# Mutating a minibinder against a Pseudoalteromonas HEPN domain-containing protein

The target was a HEPN domain-containing protein from Pseudoalteromonas.

Target sequence: MISSQKQPHSDLLYLDQALSPWQSNIMQGNYAFEQGALLEARDKYLLAKTLADHLLQQFLYAQINNTVIHAIEHCIPALVVASHNLADTYIAMQQPENACKWLCEVHLTLSSLIKHTHYDIQKVSKHHYIKTSSELVSFARRYHFLPELIEQVNFCLCSKDSTNSLLH

Starting minibinder: MSEEKKQQYRGVVYYFALGQGATDEQLIELLDMVDEKLARDDFGEADVREIVQFIVDTRGVSPEQAQRMFELFKFVMYLLFGR

The predicted pose of the binder on its target:
Amino acid sequence: MISSQKQPHSDLLYLDQALSPWQSNIMQGNYAFEQGALLEARDKYLLAKTLADHLLQQFLYAQINNTVIHAIEHCIPALVVASHNLADTYIAMQQPENACKWLCEVHLTLSSLIKHTHYDIQKVSKHHYIKTSSELVSFARRYHFLPELIEQVNFCLCSKDSTNSLLH
Amino acid sequence: MSEEKKQQYRGVVYYFALGQGATDEQLIELLDMVDEKLARDDFGEADVREIVQFIVDTRGVSPEQAQRMFELFKFVMYLLFGR
């Protein structure tokens, strides 16, 4: 089977264009972080997170079709990556309270999305929910000596695992 | 405004209109409007309102959806062009 030939995918081209500002800010944030310019890294990661959040929210309210589903499948990981990079930046700035805020925020977003009725959206959301859970656990282990943050993490992790609320 | 950034803005507008179920004819009309507006050095918030209004007029989105779209397109204008 000669299946390696590329096919034109106009939706993918425009999705790449729509996400290009996200990619640019992630790359600039990464460069700034590597150079120790933590305020610039924070600003770039925050812009990337804000764009991913705006895109995700608009598509979640749109009429479901394959274009919208494909967009959501890309916006969810974009939001997670930007949020976790932002949190890493706050940790490097010795501001774990701000890091905790953003780790919890993206986790709560995924907690809502794992309840989505559409299978493809639910599937990508569950995959990334595992990642946001793991990141919060790692954060809690690192900051075990800060009980207010541990309480916040525990609240975040425990409050929204309701997809299994029905008993066996 | 660089051509690369104009293409990125165009992509955001196109993809949202496509996700709202816009027809090929509506998309062509929309992108022609966007390209004409982006060719002006004073591209700004009034232009964003006109882009959003075109989508409202052609797709019949709710006022809440229209406001969210306006906020997104404004944010992308800020992100790409500093406006």
């Amino acid at each position: 089977m000669i299946s390696s030939q590329k096919q034109p995918h106009s939706d993918l081209l425009y999705l790449d264009q729509a996400l290009s500002p996200w990619q640019s800010n992630i790359m600039q944030g990464n460069y700034a972080f590597e150079q120790g310019a933590l305020l610039e890294a924070r600003d770039k990661y925050l812009l990337a997170k804000t764009l991913a959040d705006h895109l995700l929210q608009q598509f979640l309210y749109a009429q479901i079709n394959n274009t919208v589903i494909h967009a959501i499948e890309h916006c969810i990981p974009a939001l997670v990556v930007a949020s976790h990079n932002l949190a890493d930046t706050y940790i490097a700035m010795q501001q774990p309270e701000n890091a905790c805020k953003w780790l919890c925020e993206v986790h709560l977003t995924l907690s809502s999305l794992i309840k989505h009725t559409h299978y493809d959206i639910q599937k990508v959301s569950k995959h990334h929910y595992i990642k946001t859970s793991s990141e919060l656990v790692s954060f809690a282990r690192r900051y075990h000596f800060l009980p207010e943050l541990i309480e916040q993490v525990n609240f975040c992790l425990c409050s929204k695992d309701s997809t299994n609320s029905l008993l066996h | 405004m660089s051509e690369e950034k104009k293409q990125q803005y165009r992509g955001v507008v196109y993809y949202f209109a496509l996700g709202q179920g816009a027809t090929d004819e509506q998309l062509i009309e929309l992108l022609d409007m966007v390209d004409e507006k982006l060719a002006r050095d004073d591209f700004g918030e009034a232009d964003v309102r006109e882009i959003v209004q075109f989508i409202v007029d052609t797709r019949g989105v709710s006022p809440e959806q229209a406001q969210r779209m306006f906020e997104l397109f404004k944010f992308v204008m800020y992100l790409l062009f500093g406006r």

Every structure and outcome here was predicted, and none was measured.

## Y14A and I28E

The first design combined Y14A with I28E and was superior to the starting sequence by the score. On binder helix 1, alanine still packed against target Y14, as the tyrosine had, and binder L18 and L31 now reached that ring too. Removing a bulky side chain may have made room for them. Position 28, on helix 2, had no stable target contact in either form, though its contribution could not be separated out. This design became the parent sequence.

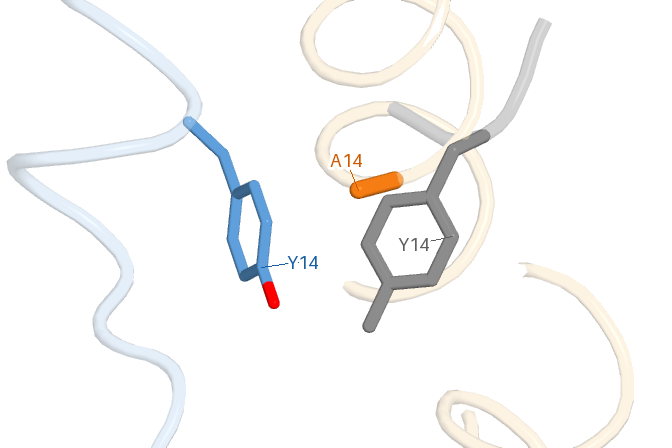
Binder Y14A beside target Y14, with the old side chain in gray, the new one in orange and the target in blue. Dashes in these pictures mark polar contacts in a single prediction; the text follows the consensus of the predictions, so the two can differ.

## Y15T and F75H

Pairing Y15T with F75H was computed to be highly unfavorable. Binder Y15 had rested against target D11, Y14, L15, F59, T67 and A71 and hydrogen-bonded to the T67 backbone. On helix 4, binder F75 had covered target T50, L51 and H54. The variant could not be placed reliably, plausibly because smaller, more polar side chains served these largely hydrophobic patches poorly.

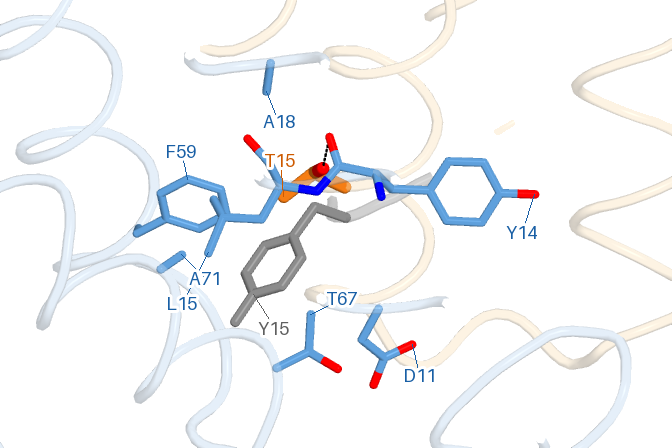
Binder Y15T among target D11, Y14, L15, F59, T67 and A71.

## R10H and A14F

With R10H and A14F, the modelled interaction got much weaker. Binder R10 had only grazed target Y14, while A14 had sat against it. Putting a ring back at position 14 may have crowded that tyrosine, but there was no trustworthy complex to inspect, and the histidine could have shared the blame.

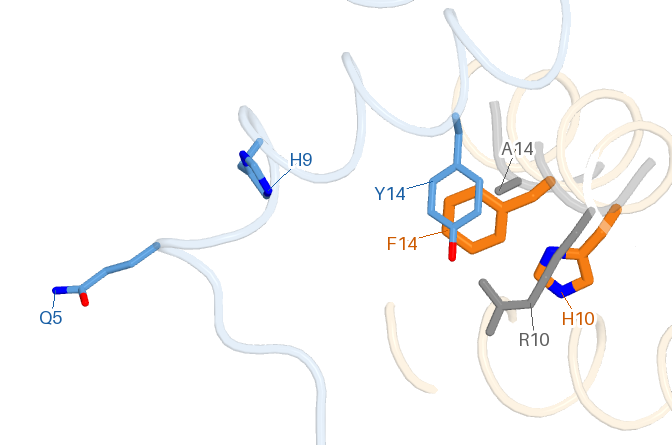
Binder A14F and R10H with target Q5, H9 and Y14.

## L27N

The single mutation L27N was far inferior to the parent sequence by the score. This helix 2 leucine had leaned on target Y14, and with asparagine the binder's placement became uncertain. A polar amide probably made a poor substitute for leucine against the aromatic ring, and it may also have destabilized the helix.

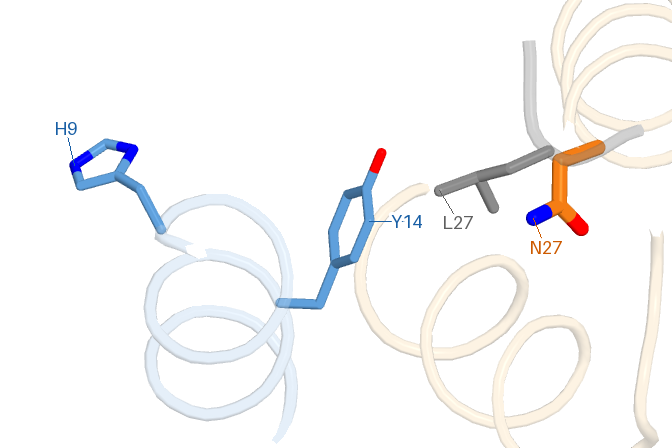
Binder L27N near target H9 and Y14.

## Y78Q

Y78Q left the modelled interaction about as strong as before. The helix 4 tyrosine had only brushed target L47, and glutamine made no lasting contact, suggesting a peripheral position. Elsewhere, binder R68 gained a hydrogen bond to target Y61, while binder L79 lost touch with target L51. The mutation was not kept.

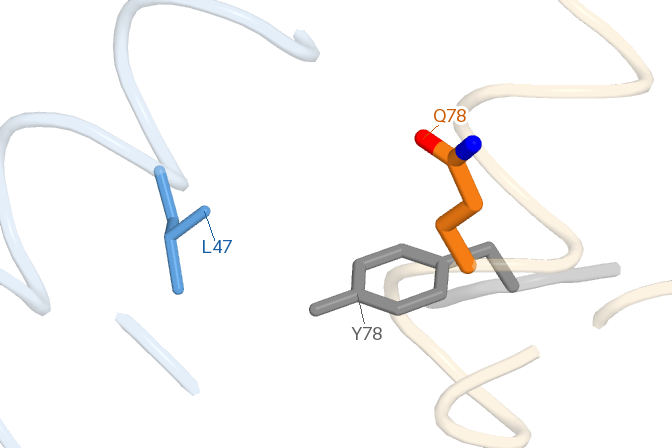
Binder Y78Q beside target L47.

## Q8I

Q8I was computed to be unfavorable. On helix 1, glutamine had packed against target S20 and P21 and hydrogen-bonded to S20. Isoleucine preserved the packing but could not form that bond, a likely cause of the decline. Binder Y15 gained a hydrogen bond to the target A71 backbone, but binder L31, L72 and L80 lost contact with target Y14, Q58 and P21, respectively.

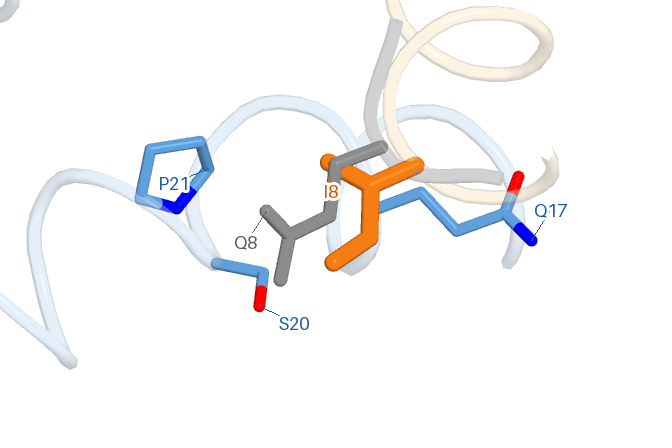
Binder Q8I with target Q17, S20 and P21.

## Q8L and L18W

The design carrying Q8L and L18W was far inferior by the score. Leucine, like isoleucine, had no polar group to offer target S20. Binder L18 had fitted against target D11 and Y14, where tryptophan may have been too large. No dependable binding arrangement emerged to confirm either explanation.

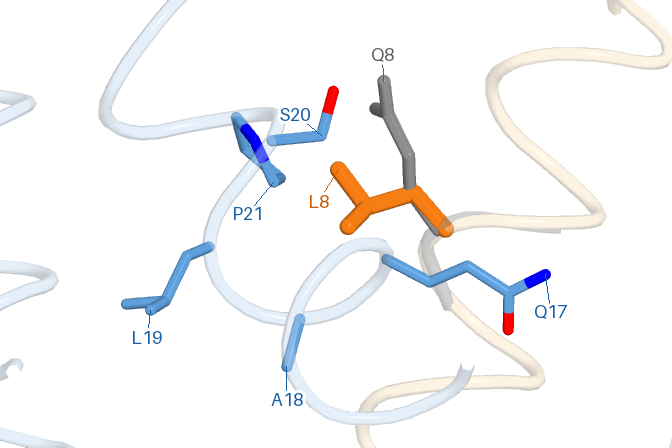
Binder Q8L, laid onto the parent sequence's pose, with target Q17, A18, L19, S20 and P21.

## Y15L and Q65D

With Y15L and Q65D, the modelled interaction got much stronger. Binder L15 kept the tyrosine's contacts with target Y14, L15 and F59 and gave up those with D11, T67 and A71. Binder L18 now packed against target T67, and its backbone hydrogen-bonded to target N65. A more compact hydrophobic residue may have let this part of helix 1 settle closer.

Position 65, on helix 4, stayed marginal, skimming target Y61 and A62 as glutamine and Q58 and Y61 as aspartate. Neither mutation was tested alone, and both entered the parent sequence.

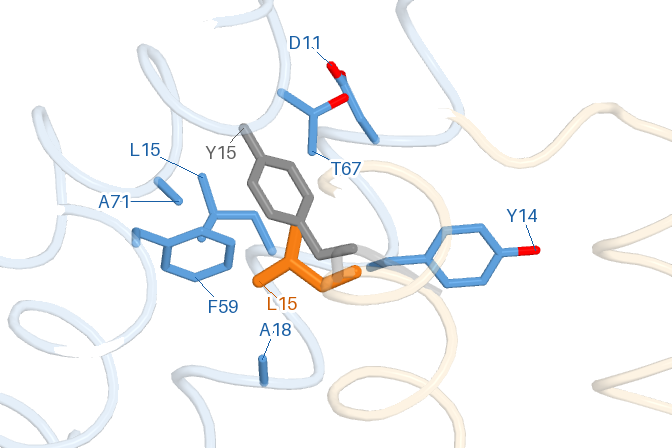
Binder Y15L among target D11, Y14, L15, F59, T67 and A71.

## L18E and R68K

Together, L18E and R68K were computed to be very unfavorable. Binder L18 had lain against target D11, Y14 and T67, so glutamate would have put a negative charge near an aspartate while sacrificing hydrophobic packing. Binder R68 had rested on target Y61, and lysine kept its charge but lacked its flat guanidinium group. Either change might explain why the binder found no convincing position.

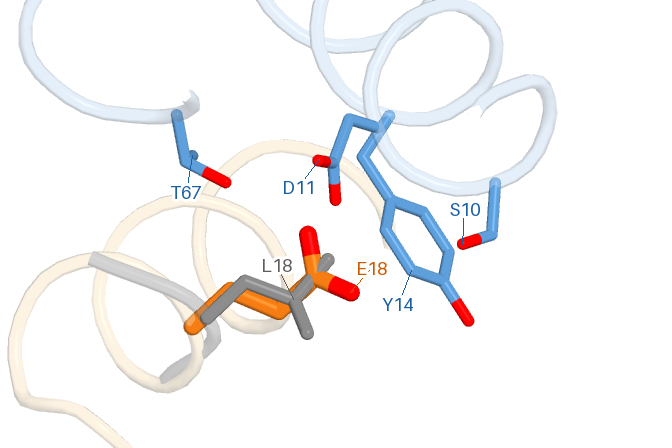
Binder L18E with target S10, D11, Y14 and T67.

## V12T, D24L and L31Y

Combining V12T, D24L and L31Y made the modelled interaction much weaker. Binder T12 still met target A18, though it brought a hydroxyl to a nonpolar contact, and position 24 had no consistent partner before or after. Binder L31 had packed against target Y14, whereas tyrosine only skimmed Y14 and Q17. The backbone hydrogen bond from binder L18 to target N65 also disappeared, suggesting a looser fit beyond the mutated sites.

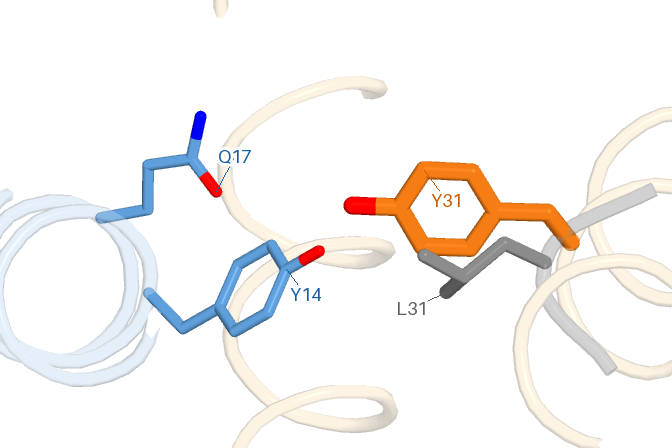
Binder L31Y near target Y14 and Q17.

## A14T, L15K and M69E

A design with A14T, L15K and M69E was far inferior by the score. Its bound structure was too uncertain to interpret, but lysine would have carried a charge into the hydrophobic patch of target Y14, L15 and F59. Threonine added a branched side chain where alanine had met target Y14, and glutamate replaced a methionine that had lightly touched target Q58. Burying a charge was a plausible cost, though not one tested alone.

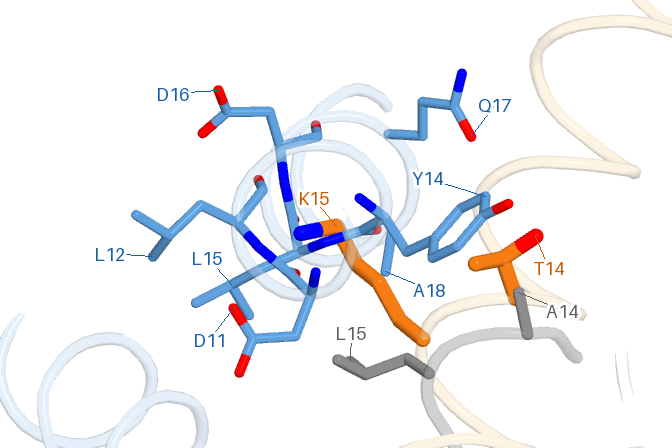
Binder L15K and A14T, laid onto the parent sequence's pose, with target residues including D11, Y14, L15 and A18.

## D24L, D65Q and L72V

The combination of D24L, D65Q and L72V was computed to be favorable. On helix 2, L24 reached target H9, where aspartate had made no regular contact. The restored binder Q65 hydrogen-bonded to the target Y61 backbone, perhaps helped by its longer reach. Binder V72 kept the leucine's contact with target H54 but not L55, and binder R68 added packing against target Q58. The credit could not be divided, and all three mutations joined the parent sequence.

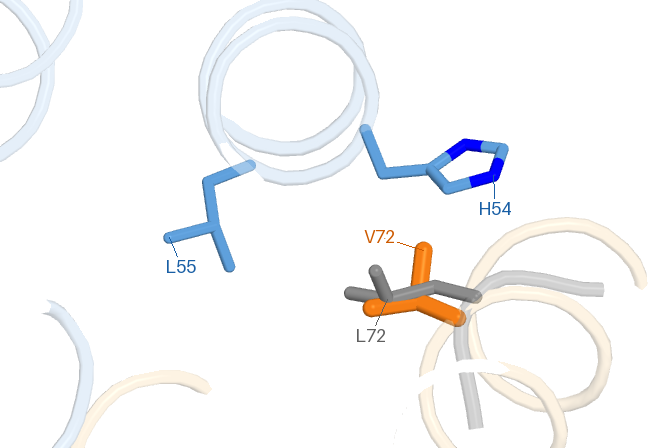
Binder L72V beside target H54 and L55.

## L24F and L27P

L24F with L27P greatly weakened the modelled interaction. Both leucines had packed against target H9. Phenylalanine only brushed target Q7 and S10, and proline held no persistent contact. Lacking a backbone NH, proline may have distorted helix 2. On helix 4, binder Q65 also lost its hydrogen bond to target Y61, and R68 came away from target Q58.

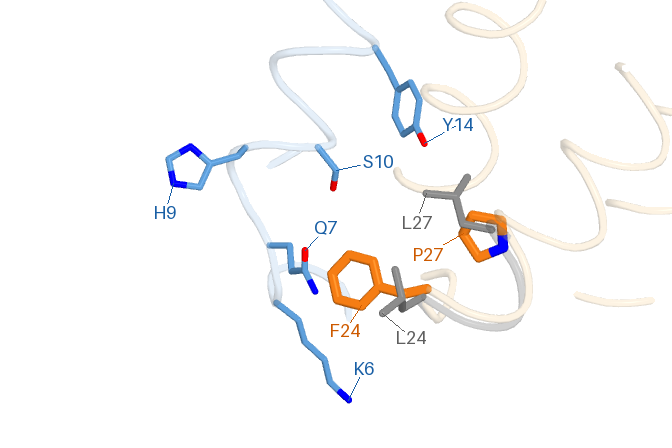
Binder L24F and L27P with target K6, Q7, H9, S10 and Y14.

## Q7F, R10K and R68M

By the score, the design with Q7F, R10K and R68M was far inferior. Binder F7 packed against target Q17, which glutamine had hardly reached, and position 10 shifted its glancing contact from target Y14 to Q17. Binder M68 kept the arginine's contacts with target Q58 and Y61 and added Q57.

These local contacts did not explain the drop. Losses elsewhere may have outweighed the new packing: binder L18 lost its backbone hydrogen bond to target N65, and binder L24 and L27 left target H9.

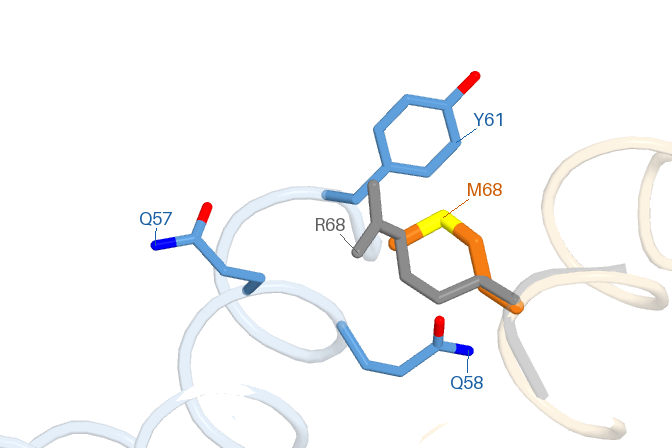
Binder R68M with target Q57, Q58 and Y61.

## L24Y, E28D and Q65L

L24Y, E28D and Q65L together were computed to be roughly neutral. Binder Y24 lay against target H9 as leucine had. D28 retained a hydrogen bond to H9 that E28 had formed by this stage, while its packing moved from H9 to target K6. Binder L65 exchanged the hydrogen bond to the target Y61 backbone for packing against Q58. These trades may have balanced out, and the parent sequence stayed unchanged.

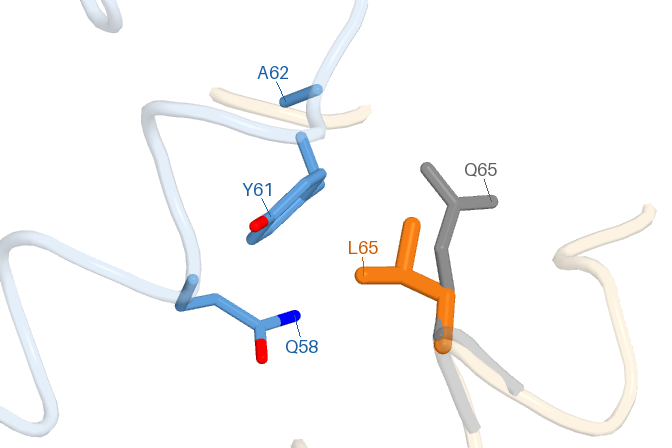
Binder Q65L near target Q58, Y61 and A62.

## F16V

On its own, F16V was superior by the score. The helix 1 phenylalanine had touched target L55, Q58 and F59, whereas valine reached only Q58. New hydrogen bonds linked binder Q7 to target Q17 and binder Q65 to the target Q58 backbone. Binder L27 moved from target H9 to Y14, while binder L24 left H9 and L18 left target D11. The smaller side chain seemed to let the helices seat better despite those losses, and F16V was carried forward.

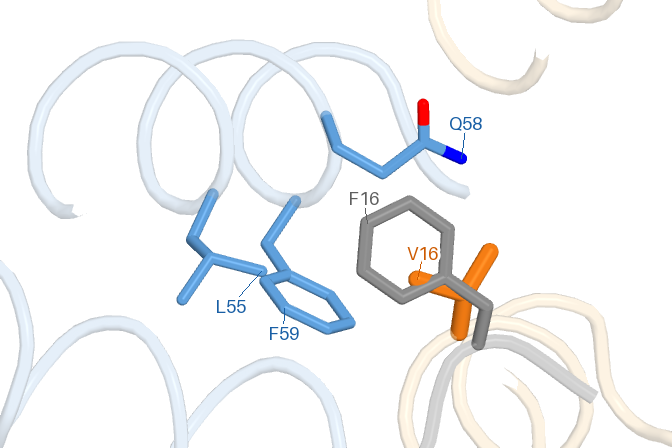
Binder F16V with target L55, Q58 and F59.

## G11W and L80W

Introducing G11W and L80W was computed to be strongly unfavorable. Binder G11 had sat just within reach of target Y14, Q17 and A18, and tryptophan packed against the first two. W80 kept the leucine's contact with target P21. Although helix 4 gained contacts with target Q58, binder Q7 lost its hydrogen bond to target Q17, and binder Q8 and L31 parted from target P21 and Y14, respectively. The added bulk may have wedged that side of the interface open.

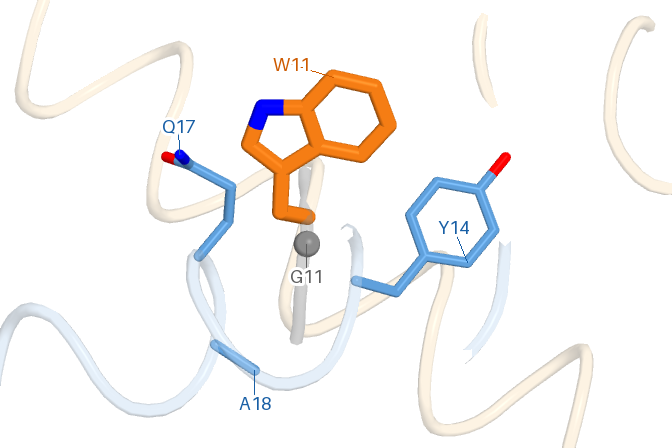
Binder G11W with target Y14, Q17 and A18.

## The resulting sequence

The best design overall was the one that added F16V. It carried Y14A, Y15L, F16V, D24L, I28E and L72V, with position 65 back at glutamine. It was far superior to the starting sequence by the score, and its interface was predicted with confidence.

Final sequence: MSEEKKQQYRGVVALVALGQGATLEQLEELLDMVDEKLARDDFGEADVREIVQFIVDTRGVSPEQAQRMFEVFKFVMYLLFGR

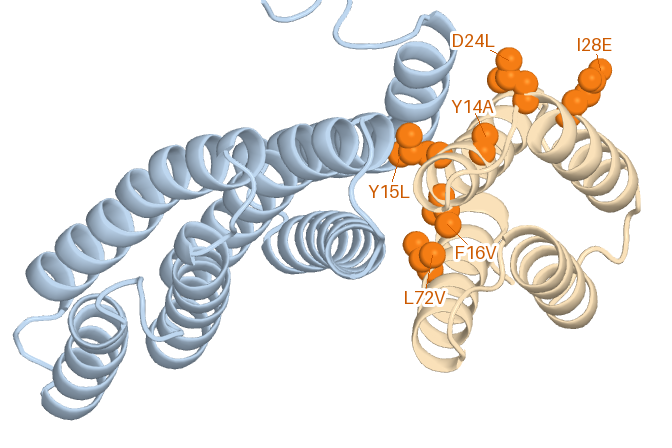
The whole final complex, with the target in pale blue, the binder in pale orange and side chains that differ from the start as orange spheres.

## What this target wants from a binder

The predictions favored compact hydrophobic side chains around target Y14, supplied by binder A14, L15, L18, L27 and L31. Binder L15 also reached target L15 and F59, while V12 and V16 met target A18 and Q58. Smaller residues at positions 14, 15, 16 and 72 all featured in improved designs, although only F16V was tested alone.

Helix 4 provided a second, largely nonpolar surface. Binder V72, F75 and L79 covered the target helix from L47 to L55, R68 rested on target Q57 and Y61, and L80 met target P21.

The favored design added hydrogen bonds from glutamines: binder Q7 to target Q17, Q8 to target S20, and the apparently more replaceable Q65 to the target Q58 backbone. The binder backbone at L18 and G19 bonded to target N65.

The predictions argued most directly against removing the polar group at binder position 8 or placing asparagine at 27. Designs with several mutations also suggested avoiding charges at 15 and 18, large rings at 11, 14, 18 and 31, and proline in helix 2.